Student: Two sequences to start from.
Target, an Activator of Hsp90 ATPase homologue 1/2-like C-terminal domain-containing protein from Pseudomonadota: MSATVPSLTLVRRLRAPPARVFEAWSSAEGLAGWFGPHHTRVEAAEVDARAGGRFRVVLREDNGARHEVGGRYTEVTPGEGLAFTWAWHSAPERESRVTIRLRAVAEGTELTLTHDRFADADTAGRHRRGWTESLERLAALVEGHGA
Starting binder, an antibody Fv with its heavy (HC) and light (LC) variable domains: VH: QVQLVQSGAEVKKPGSSVKVSCKASGYTSTSNVIHWVRQAPGQGLEWIGYIDRDTLNIEYNQKFKDKATITADESTNTAYMELSSLRSEDTAVYYCARQDGGNGYWGQGTLVTVSS VL: DIQMTQSPSTLSASVGDRVTITCSASSSVSYLHWYQQKPGKAPKLLIYTASNLASGVPARFSGSGSGTEFTLTISSLQPDDFATYYCHQLDDNPFTFGQGTKVEVK
Where does the binder sit?

Tutor: On a mixed surface of the target. One side is helical, with Asp122, Arg126, Arg129 and Glu133. Beside it are strand residues Glu43, Arg60, Glu61, Ala65 and His67, and loop residues such as His39, Asn63, Ser90 and Arg94. The heavy chain spans most of this, while the light chain covers Glu43 and Arg60 to Gly64. Numbering runs sequentially along each chain. Every structure and every verdict on binding here comes from computation, not from an experiment.

Student: The first variant is HC p.Asp54Asn + HC p.Asp100Glu + LC p.Leu90Ile. In the parent, Asp54 packs against target Arg126 and forms a salt bridge with it, Asp100 lies near His38 and His39, and Leu90 packs on Asn63 and Gly64 while its backbone bonds to Arg60. How would you characterise the effect on binding?

Tutor: Binding is predicted to suffer, so the parent stays. Asn54 still packs on Arg126 but has no charge to pair with it, which may be part of the cost. Glu100 packs on His39 yet sits near the like-charged Glu133, and Ile90 keeps Leu90's contacts. The three mutations can't be separated.

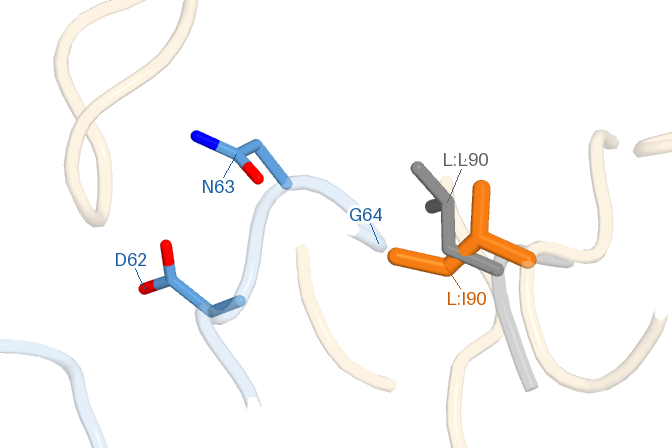
LC p.Leu90Ile, with the old side chain in gray, the new one in orange and target residues Asp62, Asn63 and Gly64 in blue. The close-ups each come from a single predicted structure, whose polar contacts are dashed; a bond that most other predictions lack is treated as absent in the text.

Student: Next, HC p.Asn32Asp + HC p.Asn57Gln + LC p.Tyr31Arg. Asn32 has no steady contact. Asn57 bonds to the backbone of Arg66, and its own backbone bonds to Ser90. Light-chain Tyr31 bonds to Arg41 and packs on Arg41, Arg60 and Asp62. In which direction does affinity shift?

Tutor: Upward; affinity is predicted to rise, and all three mutations pass into the new parent. Arg31 now forms a salt bridge with Glu43, a plausible gain from opposite charges, although Arg60 is also close. Gln57 keeps its bond to Arg66 and packs on His67, but loses the backbone bond to Ser90. Asp32 still touches nothing steadily. The credit is shared.

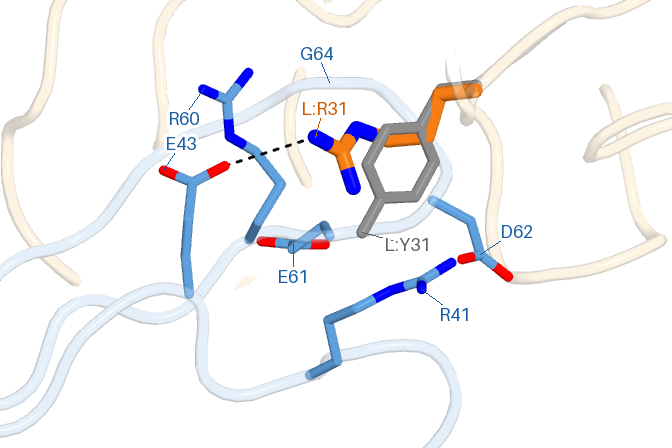
LC p.Tyr31Arg beside target residues Arg41, Glu43, Arg60, Glu61, Asp62 and Gly64.

Student: Now HC p.Tyr50Gln + HC p.Asp100Glu. Tyr50 packs on Ala65 and bonds to the backbone of Arg66; Asp100 is only loosely near His39. Does this make the association less stable?

Tutor: Yes, much less stable by prediction, so the parent is kept. The binder shifts on the target. Gln50 bonds to the backbone of Gly64 instead, and Glu100 finds no steady partner. Losing the aromatic ring's packing on Ala65 probably hurts, but the shift and the second mutation blur the cause.

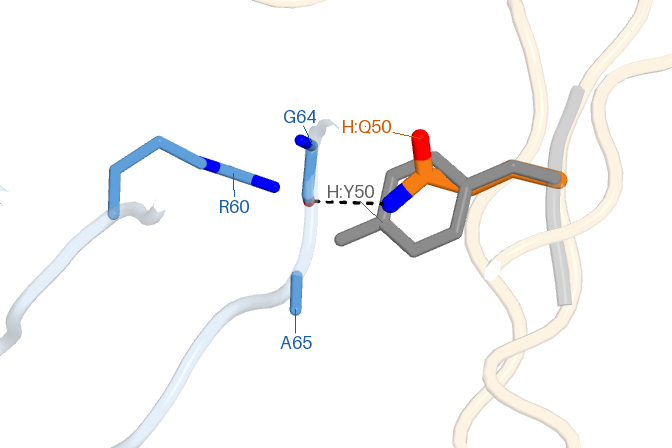
HC p.Tyr50Gln, with the old binder laid onto the new pose, near target residues Arg60, Gly64 and Ala65.

Student: What about HC p.Tyr50Phe + LC p.Arg31Lys? Tyr50 has the contacts just described, and Arg31 pairs with Glu43 and packs on Arg60 and Asp62. What's the likely effect?

Tutor: Likely a large loss in binding, on the predictions, and the parent stands. The model can't place this variant reliably, so there are no new contacts to read. Phenylalanine lacks the hydroxyl needed for Tyr50's hydrogen bond, which may matter. Lysine keeps the positive charge, and its share of the loss is unknown.

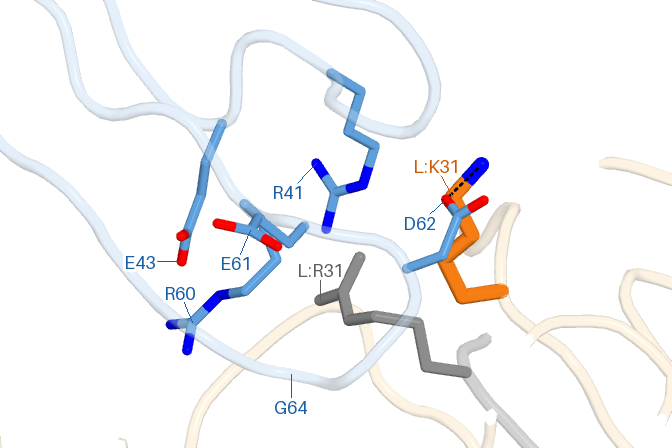
LC p.Arg31Lys beside target residues Arg41, Glu43, Arg60, Glu61, Asp62 and Gly64.

Student: A single mutation next, LC p.Asp91Trp. Asp91 bonds to Arg60 through its backbone. Might this variant bind the target more poorly?

Tutor: Yes, much poorer binding is expected, and the parent is unchanged. Trp91 packs on Glu43, while the backbone bond to Arg60 disappears. Arg31 gives up its salt bridge with Glu43 and bonds to the backbone of Glu61 instead. The bulky ring probably disturbs that charge pair.

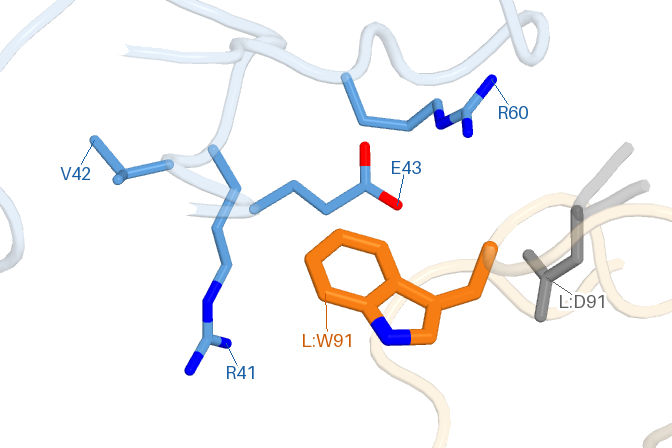
LC p.Asp91Trp beside target residues Arg41, Val42, Glu43 and Arg60.

Student: Then HC p.Val33Ala + HC p.Asp54Leu. Val33 packs on Asn63 and Ala65; Asp54 packs on Arg126 and pairs with it. Does this improve, impair or maintain binding?

Tutor: It likely improves binding, according to the model, and both mutations join the parent. Leu54 swaps the salt bridge for packing on Thr123, Arg126 and His127, while Ala33 makes only light contact. Asp32 now forms a salt bridge with Arg126, so that arginine still has a negative partner, which may be why losing Asp54 is tolerated. Neither mutation can claim the gain alone.

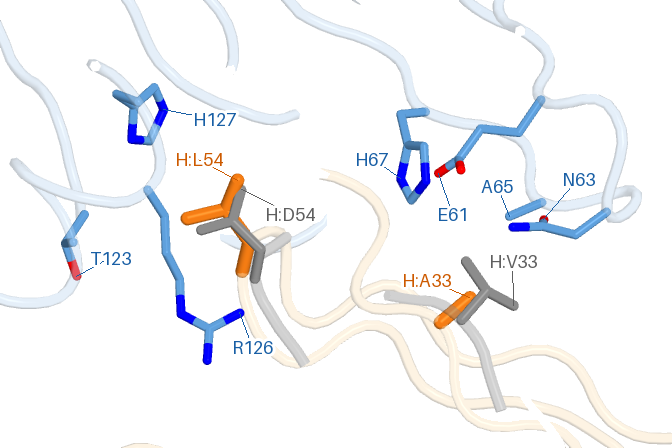
HC p.Asp54Leu and HC p.Val33Ala near target residues Glu61, Asn63, Ala65, His67, Thr123, Arg126 and His127.

Student: HC p.Asp52Leu + HC p.Gln99Tyr comes next. Asp52 bonds to His67 and packs on it, though Glu61 is a like charge nearby. Gln99 packs on Asn63 and bonds to it through its backbone. How would you characterise the effect?

Tutor: Binding is predicted to suffer badly, so neither mutation is kept. Leu52 still packs on His67 but can't hydrogen-bond to it, a likely cost. Tyr99 packs on Asn63 without the backbone bond. Nearby, Thr55 also loses its contacts with His67. The two mutations remain entangled.

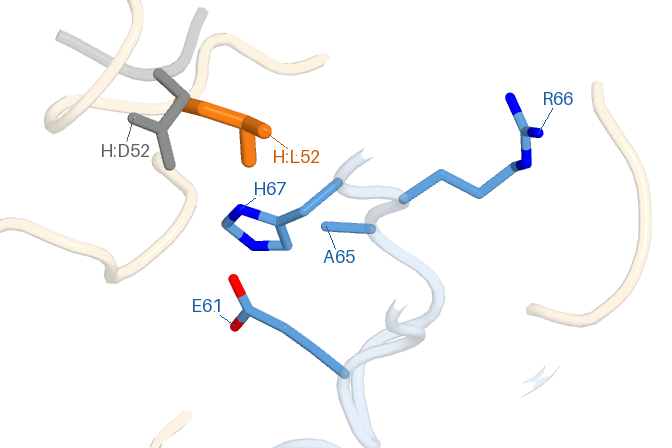
HC p.Asp52Leu near target residues Glu61, Ala65, Arg66 and His67.

Student: Now HC p.Ala33Val + HC p.Thr55Ser. Ala33 lightly touches Asn63 and Ala65. Thr55 bonds to His67, packs on His67 and Trp88, and bonds to Ser90 through its backbone. Which way does affinity move?

Tutor: Downward; affinity is predicted to drop, and the parent holds. Val33 regains packing on Asn63 and Ala65, so the loss isn't explained there. Ser55 keeps its hydrogen bonds but no longer packs on His67, perhaps because it is smaller than threonine.

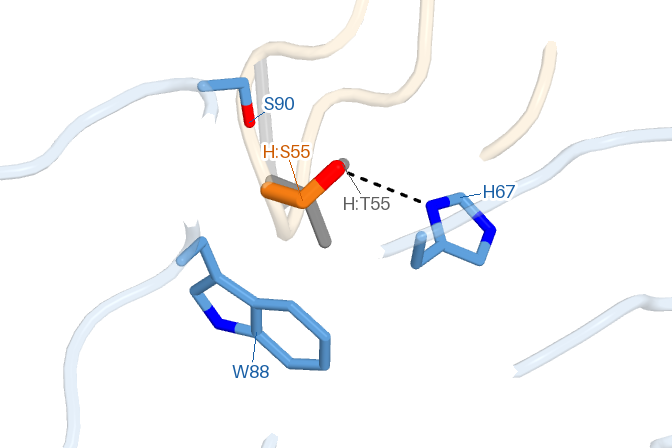
HC p.Thr55Ser, from the variant that also carries HC p.Ala33Val, near target residues His67, Trp88 and Ser90.

Student: And HC p.Thr55Ser alone, with the same starting contacts? Is the association less stable?

Tutor: Yes, less stable by prediction, so threonine remains in the parent. Here Ser55 keeps its bond to His67 and its packing on His67 and Trp88, but the backbone bond to Ser90 goes. Serine by itself is therefore enough to lower the prediction. The lost contact differs between the two variants, so the contacts give only a partial reason.

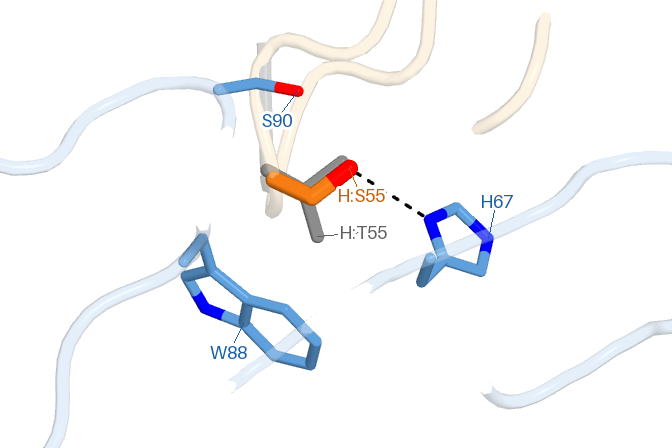
HC p.Thr55Ser as a single mutation near target residues His67, Trp88 and Ser90.

Student: HC p.Tyr27Leu + HC p.Ala33Lys, then. Tyr27 grazes Arg129, and Ala33 grazes Asn63 and Ala65. What's the likely effect?

Tutor: Likely a large loss in binding, as modelled, and the parent stays. No reliable placement emerges, so the new contacts are unknown. A long, charged lysine may not fit where a small alanine sat, but Tyr27 changed too.

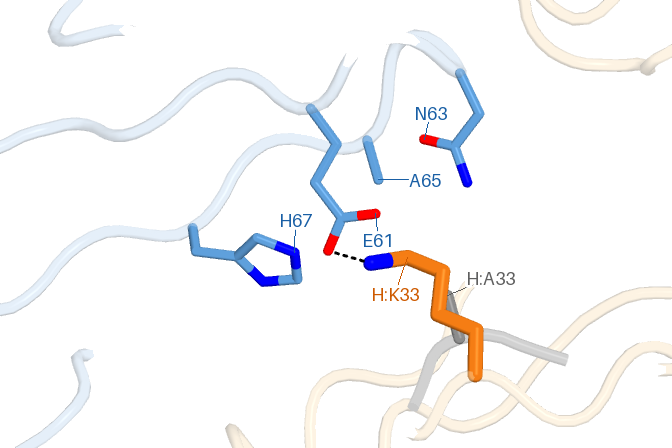
HC p.Ala33Lys near target residues Glu61, Asn63, Ala65 and His67.

Student: Next is HC p.Thr30Lys + HC p.Asp32Tyr. Thr30 packs on Arg129 and Glu133 and bonds to Glu133; Asp32 pairs with Arg126. Should poorer binding be expected?

Tutor: Yes, much poorer binding is expected, and the parent is retained. Lys30 holds no steady contact, and Tyr32 packs on His39 instead of pairing with Arg126. Losing that opposite charge is a likely cost. Ser31 also loses its bond to Glu61, and the shares can't be divided.

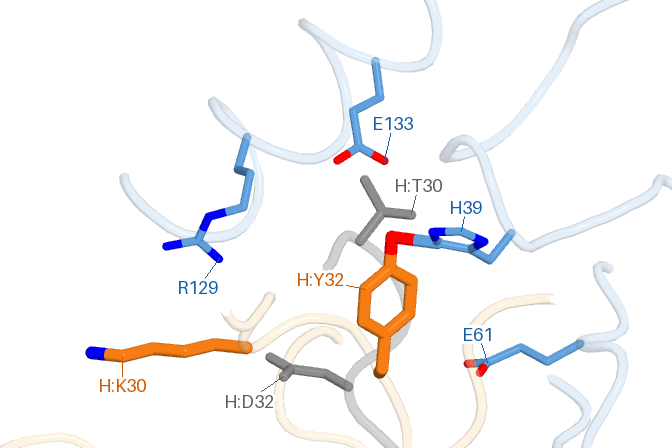
HC p.Thr30Lys and HC p.Asp32Tyr, with the old binder laid onto the new pose, near target residues His39, Glu61, Arg129 and Glu133.

Student: A single mutation again, HC p.Arg53Leu. Arg53 forms a salt bridge with Asp122, but also packs on the like-charged Arg126. Would you say improved, impaired or maintained?

Tutor: Likely improved, by prediction, and Leu53 enters the parent. It only lightly touches Arg126, and the pair with Asp122 is gone. Relief from two positive charges crowding together probably outweighs that loss. Glu74 also gains a backbone bond to Arg126.

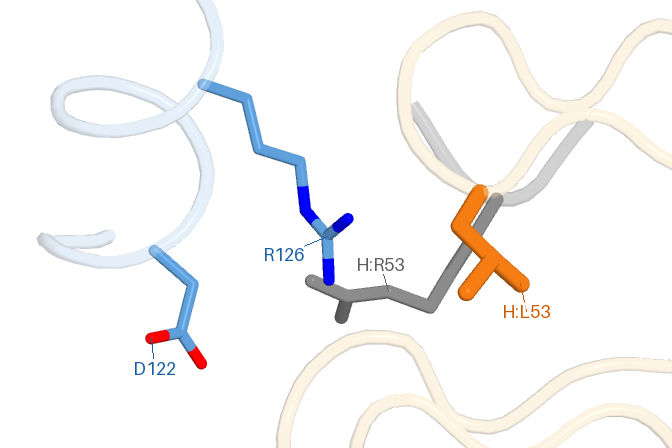
HC p.Arg53Leu near target residues Asp122 and Arg126.

Student: HC p.Asp100Phe is next, also alone. Asp100 sits near Glu133, a like charge. What is the effect on binding?

Tutor: Binding is predicted to suffer, so Asp100 stays. Phe100 just brushes His39. Removing a like charge might have been expected to help, and the contacts don't explain why it doesn't.

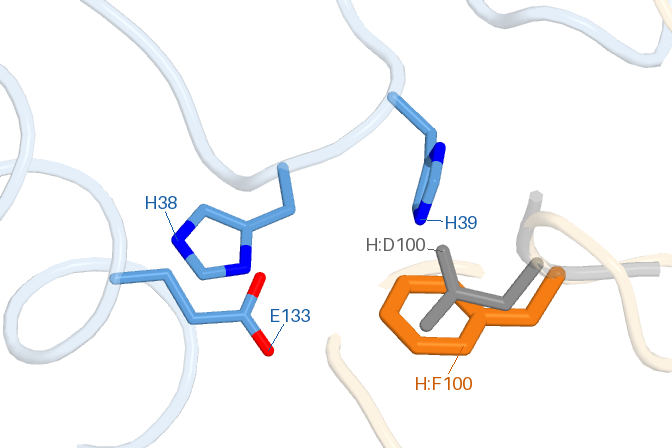
HC p.Asp100Phe near target residues His38, His39 and Glu133.

Student: Consider HC p.Leu54Phe + LC p.Arg31Tyr. Leu54 packs on Arg126 and His127; Arg31 pairs with Glu43 and packs on Arg60 and Asp62. Which direction?

Tutor: Downward; affinity is predicted to fall, and the parent is kept. Phe54 adds packing on Trp88, while Tyr31 bonds to Arg41 and packs on Arg41, Arg60 and Asp62. The lost charge pair with Glu43 is a likely contributor, though Phe54 may share the blame.

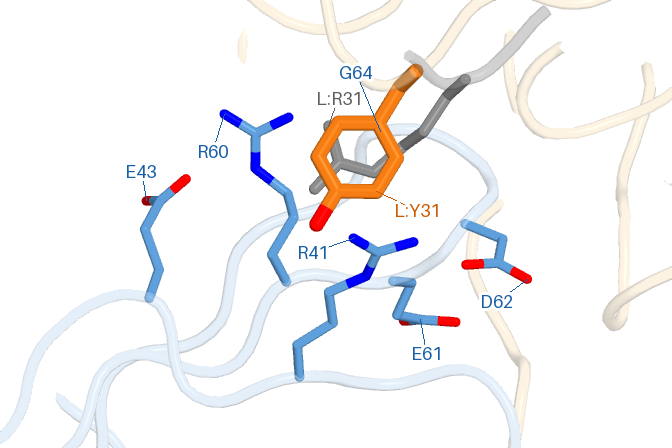
LC p.Arg31Tyr beside target residues Arg41, Glu43, Arg60, Glu61, Asp62 and Gly64.

Student: And HC p.His35Leu + HC p.Tyr50Glu + HC p.Asp52Thr? His35 bonds to the backbone of Asn63, Tyr50 packs on Ala65 and bonds to the backbone of Arg66, and Asp52 bonds to His67. Less stable?

Tutor: Yes, far less stable by prediction, and none of the three is adopted. The model gives no dependable placement. Leucine can't make His35's hydrogen bond, which may contribute, but three changes at once hide the main cause.

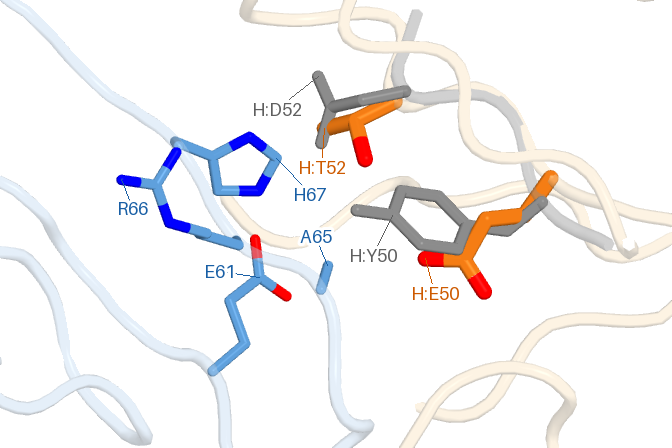
HC p.Asp52Thr and HC p.Tyr50Glu near target residues Glu61, Ala65, Arg66 and His67.

Student: Which design ends up as the overall best?

Tutor: The parent that took in HC p.Arg53Leu. Relative to the start it carries HC p.Asn32Asp + HC p.Val33Ala + HC p.Arg53Leu + HC p.Asp54Leu + HC p.Asn57Gln + LC p.Tyr31Arg, and its predicted binding is far better.
Best design: VH: QVQLVQSGAEVKKPGSSVKVSCKASGYTSTSDAIHWVRQAPGQGLEWIGYIDLLTLQIEYNQKFKDKATITADESTNTAYMELSSLRSEDTAVYYCARQDGGNGYWGQGTLVTVSS VL: DIQMTQSPSTLSASVGDRVTITCSASSSVSRLHWYQQKPGKAPKLLIYTASNLASGVPARFSGSGSGTEFTLTISSLQPDDFATYYCHQLDDNPFTFGQGTKVEVK

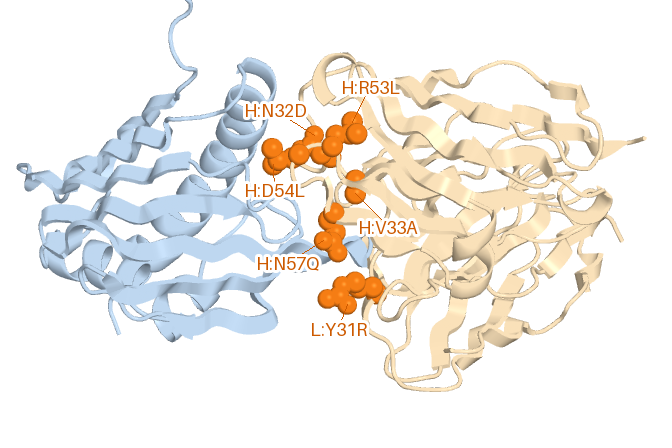
The whole final complex, with the target in pale blue, the binder in pale orange and the side chains that differ from the start as orange spheres.

Student: So what does this target want from a binder?

Tutor: The predictions favor a heavy chain that treats Arg126 carefully: a negative Asp32 to pair with it, a greasy Leu54 to pack on it, and no positive charge at 53. Only the change at 53 was tested alone. In the middle, they favor keeping Tyr50, whose ring packs on Ala65 and whose side chain bonds to the backbone of Arg66; Gln, Phe and Glu there all came in variants predicted far worse, though never alone. Asp52 and Thr55 serve His67, and even serine at 55 is predicted to cost binding. Position 33 seems to accept a small alanine, while lysine appeared only in a failing pair.

On the light chain, Arg31 suits Glu43, and both Lys and Tyr appeared in weaker-predicted pairs. Asp91 is best left alone, since a bulky tryptophan is predicted to be very costly. Asp100 on the heavy chain is also worth keeping, for reasons the contacts don't reveal. Above all, avoid placing positive charge against Arg126, giving up polar side chains that bond to the target, or forcing bulk into the light chain's contact with Arg60.